A phenylalanine in a loop of the target, UPF0301 protein E4656_15760 from Oceanospirillales, marks the site where a helix and the tail of a 70-residue minibinder converge. All structures and binding effects described here come from computational prediction, and none has been measured in the laboratory.

Target sequence: MSQSLSHHLLVAMPLLQDAFFARAVVYIVQHDDDGAMGIIVNKPVAMTQAELFGNLGIPAESSATAPPLVFGGPVMRERGFVLHGDQQEWESSVSNDHWSVTTSKDVLQAVAGGTGPARYQICLGYAGWGAGQLEQELASNAWLTVPARAGLVFDCAPYERYDAALSELGIDPAMLAGGGQA

Starting binder: MRRMTLREQLREAYRLYLASGGDYEKLLAAYRDDPFVWVVRLSEEERAYYEELERRAPPNGPGKAPFRER

Computed backbone of the complex, before any changes:
Amino acid sequence: MSQSLSHHLLVAMPLLQDAFFARAVVYIVQHDDDGAMGIIVNKPVAMTQAELFGNLGIPAESSATAPPLVFGGPVMRERGFVLHGDQQEWESSVSNDHWSVTTSKDVLQAVAGGTGPARYQICLGYAGWGAGQLEQELASNAWLTVPARAGLVFDCAPYERYDAALSELGIDPAMLAGGGQA
Amino acid sequence: MRRMTLREQLREAYRLYLASGGDYEKLLAAYRDDPFVWVVRLSEEERAYYEELERRAPPNGPGKAPFRER
């Protein structure tokens, strides 16, 4: 593999009409010769953080500032992950040398208690690619790529992330929509 | 304590999912006391929505491969 896209965002081009990935922004956690794993970060789900904690038996007060949960991808949609913008280690944490994914409940308990990661995104499900698959999709122009930054993933609302990522590339979203006459 | 890679964690979760036959109650029971895994019950509306998206998505489309070694 000539270049890893670990710690990059994939931004779906308009021609990508897949039912799960149209207009998706995907954070790539790992990418190597055997495939890739990523998390959609811009598609909120209805379940709130308070409802999640209640379902898991984690005591917490409601917070109006809790970020929404997102649909992380179609694989194992009932399985939860926390993407966090640091390399702090929890029981299950795996770092890609920039950020971490943690699947254990301890990080959720820390969030509920106010001692969790400062920047986090709770996700349900994940996206995965087999060997060579992501590379073929890139060659077909299915995705734009952008280096990941906290400002694009944690520090803005999920609905804003697609346009923010295009702006990093100097692309006016209206021009991509195919209606763009300046 | 054995430290699993992300690929190992997701492969193991996928094996348990397959063994449950997609039955949420069996999946929940398998993970209830596991400190490395948590699962949620999707609402009936959410399940129906994702099942419809799955039916419309091409089988070799983006993002659908389980993340596993080799």
């Amino acid at each position: 593999m000539s270049q890893s896209l670990s710690h990059h965002l994939l931004v779906a081009m308009p021609l990508l009409q897949d039912a799960f990935f149209a207009r998706a922004v995907v954070y790539i956690v790992q990418h190597d010769d055997d495939g890739a794993m990523g998390i959609i970060v811009n598609k909120p789900v209805a379940m709130t953080q308070a409802e999640l904690f209640g379902n898991l038996g984690i005591p917490a007060e409601s917070s109006a500032t809790a970020p929404p949960l997102v649909f992380g991808g179609p694989v194992m949609r009932e399985r939860g992950f926390v993407l966090h913008g640091d390399q702090q280690e929890w029981e299950s944490s795996v770092s890609n040398d920039h950020w971490s994914v943690t699947t254990s409940k301890d990080v959720l308990q820390a969030v509920a208690g106010g001692t969790g990661p400062a920047r986090y995104q709770i996700c349900l499900g994940y996206a995965g690619w087999g060997a060579g698959q992501l590379e073929q999709e890139l060659a077909s122009n299915a995705w734009l790529t952008v280096p990941a930054r906290a400002g694009l993933v944690f520090d803005c609302a999920p609905y804003e992330r697609y346009d923010a990522a295009l702006s990093e590339l100097g692309i006016d979203p209206a021009m991509l929509a195919g209606g763009g006459q300046a | 304590m054995r430290r699993m890679t992300l690929r190992e964690q997701l492969r193991e979760a996928y094996r348990l999912y397959l063994a449950s036959g997609g039955d949420y109650e069996k999946l929940l029971a398998a993970y209830r006391d596991d400190p490395f895994v948590w699962v949620v019950r999707l609402s009936e509306e959410e399940r129906a929505y994702y099942e419809e998206l799955e039916r419309r998505a091409p089988p070799n489309g983006p993002g659908k491969a389980p993340f596993r070694e080799r």

That phenylalanine is target F20, flanked by binder L53, E54, A57 and K64. The binder's first helix lies against target M37, M76, R79 and F81. A central loop inserts binder W38 among target L52, L56, F81, L108, I122 and L124, and the tail pairs its backbone with target G128. Each variant is compared with the incumbent, the best design up to that point.

A13S scores above the starting design. In the binder's first helix, alanine only packs against target R79, whereas serine also touches target M76 and forms a hydrogen bond with R79. A small hydroxyl plausibly suits this spot beside a charged side chain, though contacts elsewhere shift too. The variant becomes the incumbent.

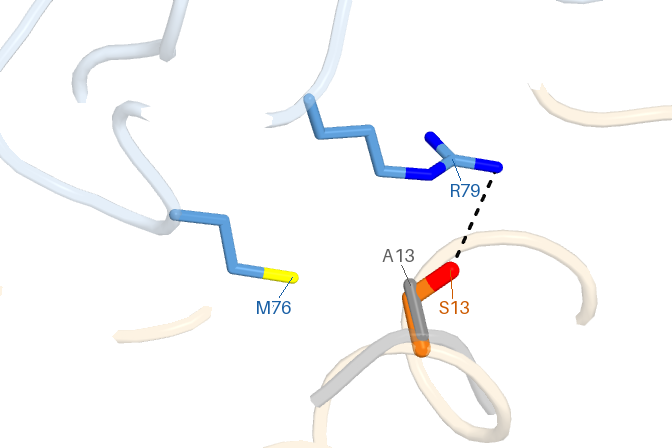
A13S beside target M76 and R79, with the old side chain in gray, the new one in orange and target residues in blue. The close-ups each come from a single predicted structure, whose polar contacts are dashed; the text counts only contacts that most of the models share.

S13A/R68A is predicted to be neutral. The restored alanine touches target M76 and R79 without the hydrogen bond, and binder position 68 gives up only a glancing contact with target D34. Either the two changes offset each other or the serine's bond is less important than it first appears. The incumbent keeps S13.

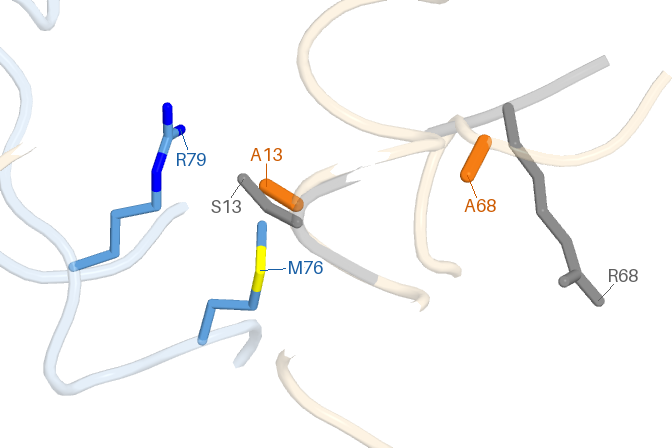
The S13A change of S13A/R68A, with target M76 and R79.

With Q9F/S13A, predicted affinity is lower. Binder Q9, in the first helix, hydrogen-bonds to target T103 and the backbone of target S92. Phenylalanine packs against target R79 and T103 but cannot make those bonds, and A13 loses its hold on R79. Stripping polar groups from both positions may be the cost, although their shares cannot be separated.

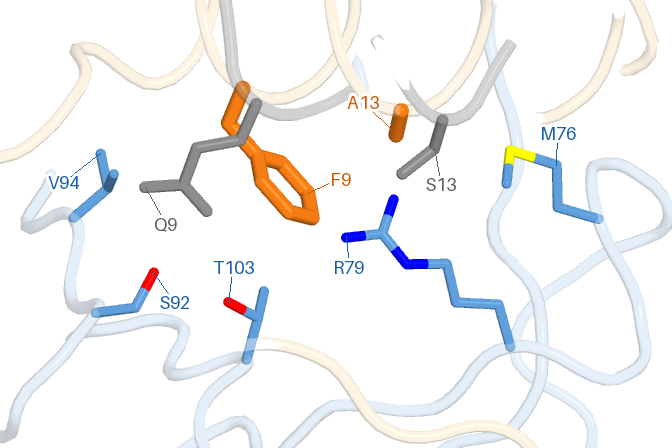
Q9F/S13A with target M76, R79, S92, V94 and T103.

L53N/P62N brings a large predicted loss, and the model can no longer place the binder with confidence. In the incumbent, binder L53 in the third helix rests on target A19 and F20, while binder P62 in the tail nestles against target L16, D18, F21 and W143. Polar asparagines are probably poor partners for these largely nonpolar surfaces, and removing proline may also loosen the tail. Either change could be responsible.

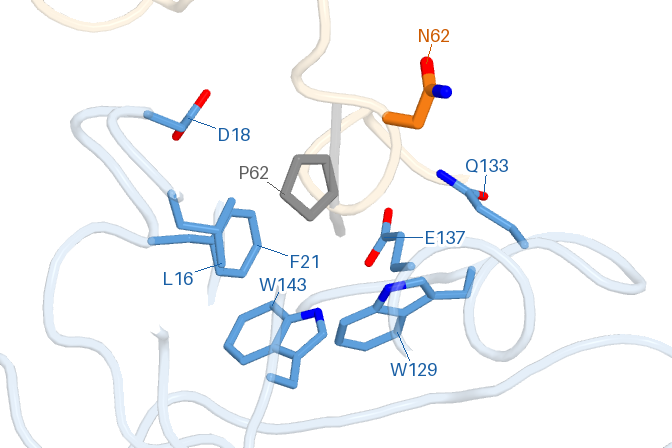
The P62N change, with target L16, D18, F21, W129, Q133, E137 and W143.

K64R leaves predicted affinity about the same. Like lysine, arginine at this tail position forms a salt bridge with target D18, lies against target F20 and pairs its backbone with target G128. Both offer a long chain ending in a positive charge, which seems to make them interchangeable here. The incumbent stands.

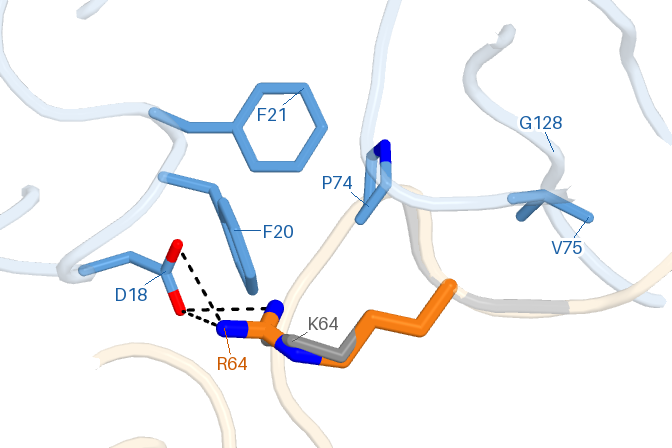
K64R with target D18, F20, F21, P74, V75 and G128.

A65R scores level with the incumbent and is not adopted. Old and new residues both make a backbone hydrogen bond with target G128 and touch target W129. This tail position appears to work mainly through its backbone, so a longer side chain adds little.

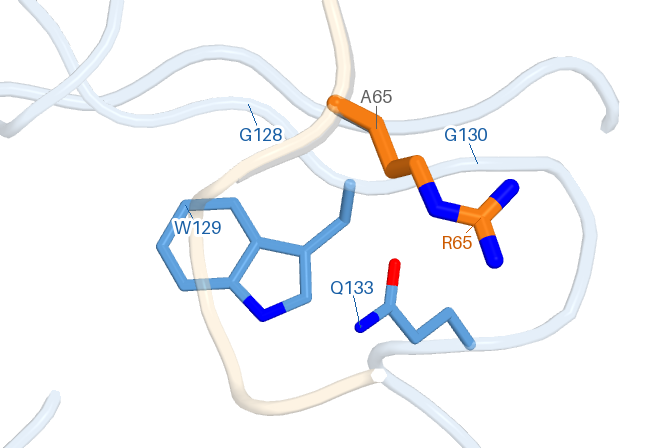
A65R with target G128, W129, G130 and Q133.

E54D/A65R is also predicted to be neutral. In the binder's third helix, aspartate preserves the glutamate's salt bridge with target R77 and its packing against target F20, while binder R65 behaves as before. The site apparently tolerates an acid that is one carbon shorter.

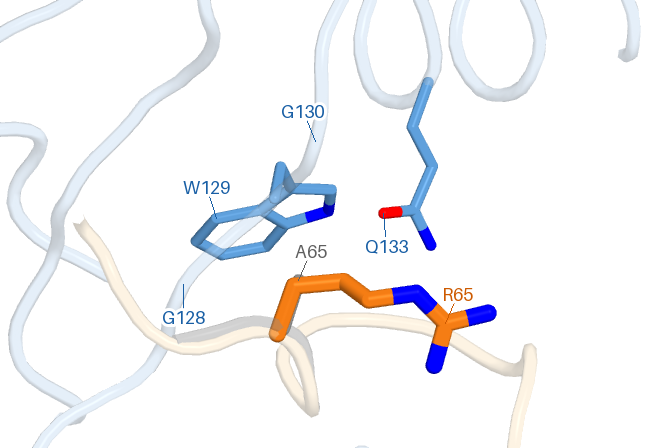
The A65R change of E54D/A65R, with target G128, W129, G130 and Q133.

For S13K/R56Y, the prediction is neither a gain nor a loss. Binder K13 still lies against target R79 but lacks the serine's hydrogen bond and its contact with target M76. In the third helix, binder Y56 only grazes target A19, on which the arginine rested. New contacts elsewhere may compensate, and again the bond from position 13 looks dispensable in some settings.

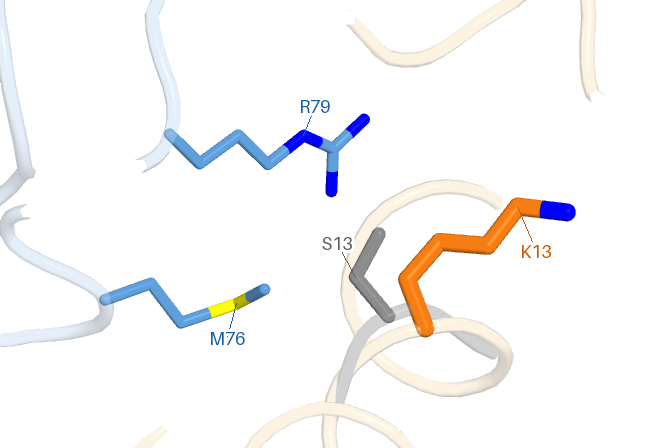
The S13K change, with target M76 and R79.

P66Q is expected to reduce affinity. Proline and glutamine at this tail position both merely brush target V75 and Y126, so their own contacts do not explain the result. Proline restricts the backbone and may help position its neighbor, binder F67, which loses contact with target Q30 in the variant. Binder R56 also comes away from target A19.

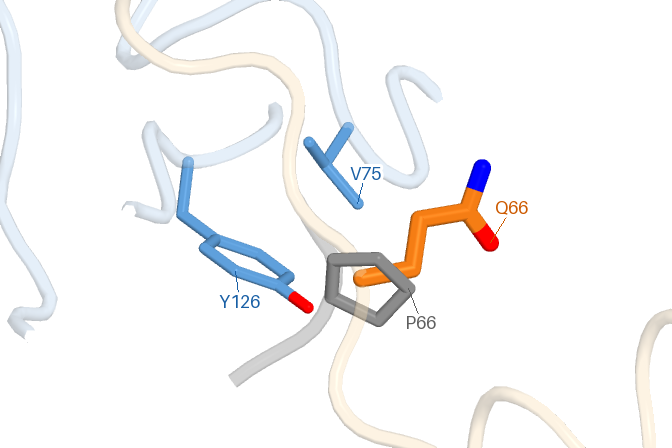
P66Q with target V75 and Y126.

L27T/A57P scores far below the incumbent. Position 27, in the binder's second helix, trades a faint contact with target E78 for an equally faint one with target M76. Binder A57, just past the third helix, packs against target F20, whereas proline finds no stable partner. Contacts shift as far away as the binder's N-terminus, where R3 loses its salt bridge with target E89. Proline may redirect the tail, or threonine may unsettle the helix, but neither change is tested alone.

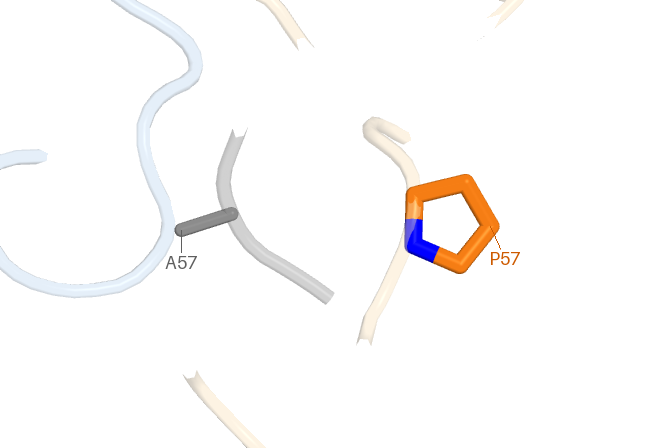
The A57P change, with the old binder laid onto the new pose and no target residue near enough to draw.

L53I/F67V is predicted to be deleterious. Binder I53 retains the leucine's contacts with target A19 and F20. In the tail, binder F67 spans target Q30, A36, M37 and Y126, but valine keeps only the packing and backbone hydrogen bond with Y126. The contacts suggest that valine is too small for this surface, though a cost from isoleucine cannot be excluded.

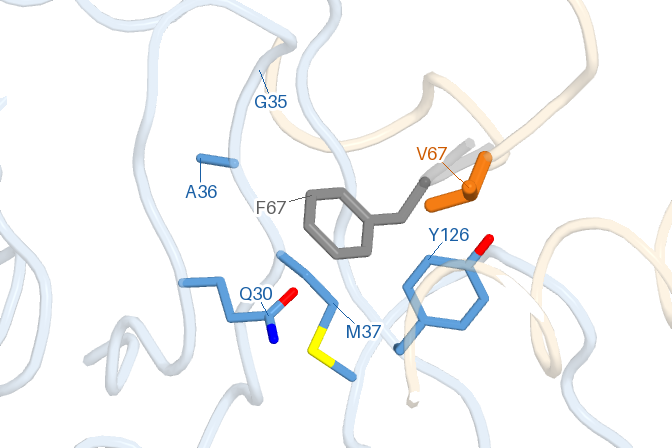
The F67V change, with target Q30, G35, A36, M37 and Y126.

L6I/F36E gives a predicted loss. Binder I6, in the first helix, keeps the leucine's contacts with target Q30, M37 and V94 and adds target V101. In the binder's central loop, F36 lies against target E91, while glutamate touches target S92 instead, with the backbone bond to target T103 intact. Repulsion between the glutamates is one possible cause. Binder Q9 and F67 also lose their bonds to target S92 and Y126, respectively, and the effect cannot be assigned to either change.

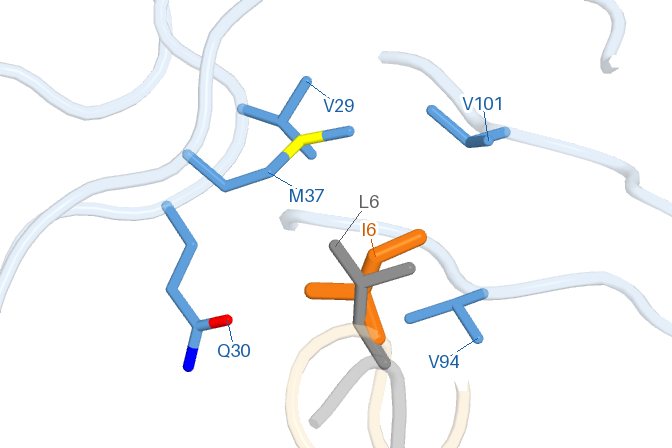
The L6I change, with target V29, Q30, M37, V94 and V101.

Y31W/K64R is expected to enhance affinity. In the binder's second helix, Y31 scarcely reaches target M76, but the larger tryptophan packs against it, and methionine's flexible, sulfur-containing side chain is a good partner for an aromatic ring. Binder R64 keeps the lysine's contacts with target D18, F20 and G128. Since K64R alone is neutral on the same incumbent, the tryptophan is the likely source of the gain. Both changes are carried forward in the new incumbent.

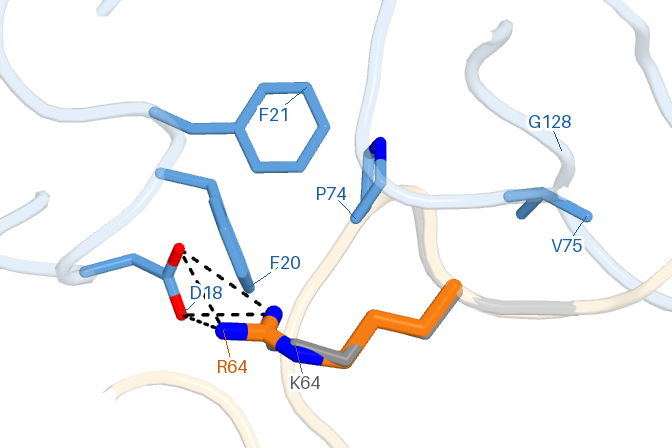
The K64R change of Y31W/K64R, with target D18, F20, F21, P74, V75 and G128.

R32A/A65R scores below this incumbent. Binder R65 keeps the contacts with target G128 and W129 and adds target G130. Position 32, in the binder's second helix, has no persistent target partner as either arginine or alanine, so direct contacts do not account for the loss. An indirect effect is possible, since binder R3 loses hydrogen bonds to the backbone of target W90 and S93.

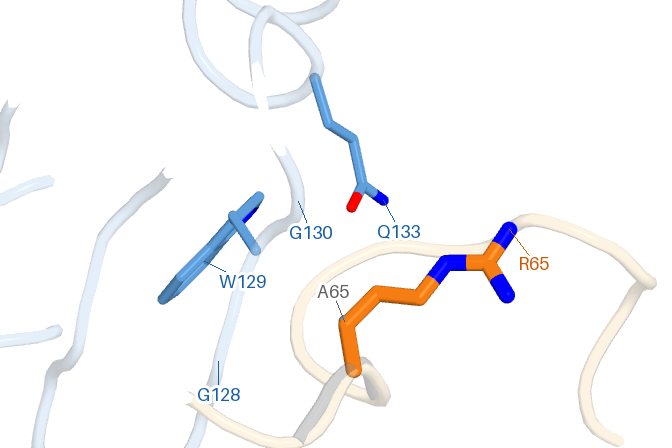
The A65R change of R32A/A65R, with target G128, W129, G130 and Q133.

A65R alone, on the same incumbent, is predicted to be neutral and is not kept. Binder R65 again preserves the alanine's contacts with target G128 and W129 and reaches target G130. This points to R32A as the cause of the preceding loss, perhaps through the binder's own shape.

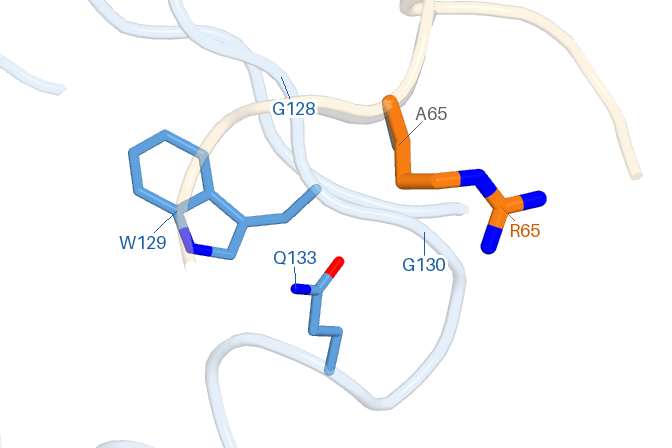
A65R with target G128, W129, G130 and Q133.

The best design overall is A13S/Y31W/K64R, which scores above the starting binder and has a confidently predicted interface.

Final binder: MRRMTLREQLRESYRLYLASGGDYEKLLAAWRDDPFVWVVRLSEEERAYYEELERRAPPNGPGRAPFRER

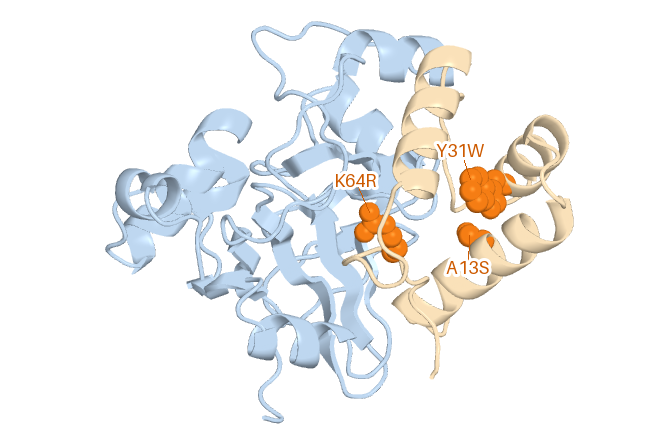
The whole final complex, with the target in pale blue, the binder in pale orange and side chains that differ from the start as orange spheres.

The predictions favor a binder that covers this target's nonpolar patches and meets its charged residues with complementary groups. Binder W38 fills the hydrophobic pocket around target F81 and L124, with backbone bonds from W38 and V40 to target G80 and E78, although these positions are never varied. Target M76 appears to favor a large aromatic at binder position 31. Serine at 13 is modelled as helpful beside target R79, but other residues can match it when paired with a second change.

Around target F20, the favored binders have an aliphatic residue at 53, alanine at 57, either acid at 54 for target R77, and lysine or arginine at 64 for target D18. They keep proline at 62 against target F21 and W143, proline at 66, and phenylalanine at 67 across target M37 and Y126. Position 65 accepts alanine or arginine. Glutamine at 9 and arginine at 32 are best retained.

The predictions argue against P66Q and R32A, even though neither position makes firm contact with the target in the incumbent. On the evidence of paired changes only, they also disfavor asparagine at 53 and 62, threonine at 27 with proline at 57, a small side chain at 67, an aromatic at 9, and an acid at 36 beside target E91.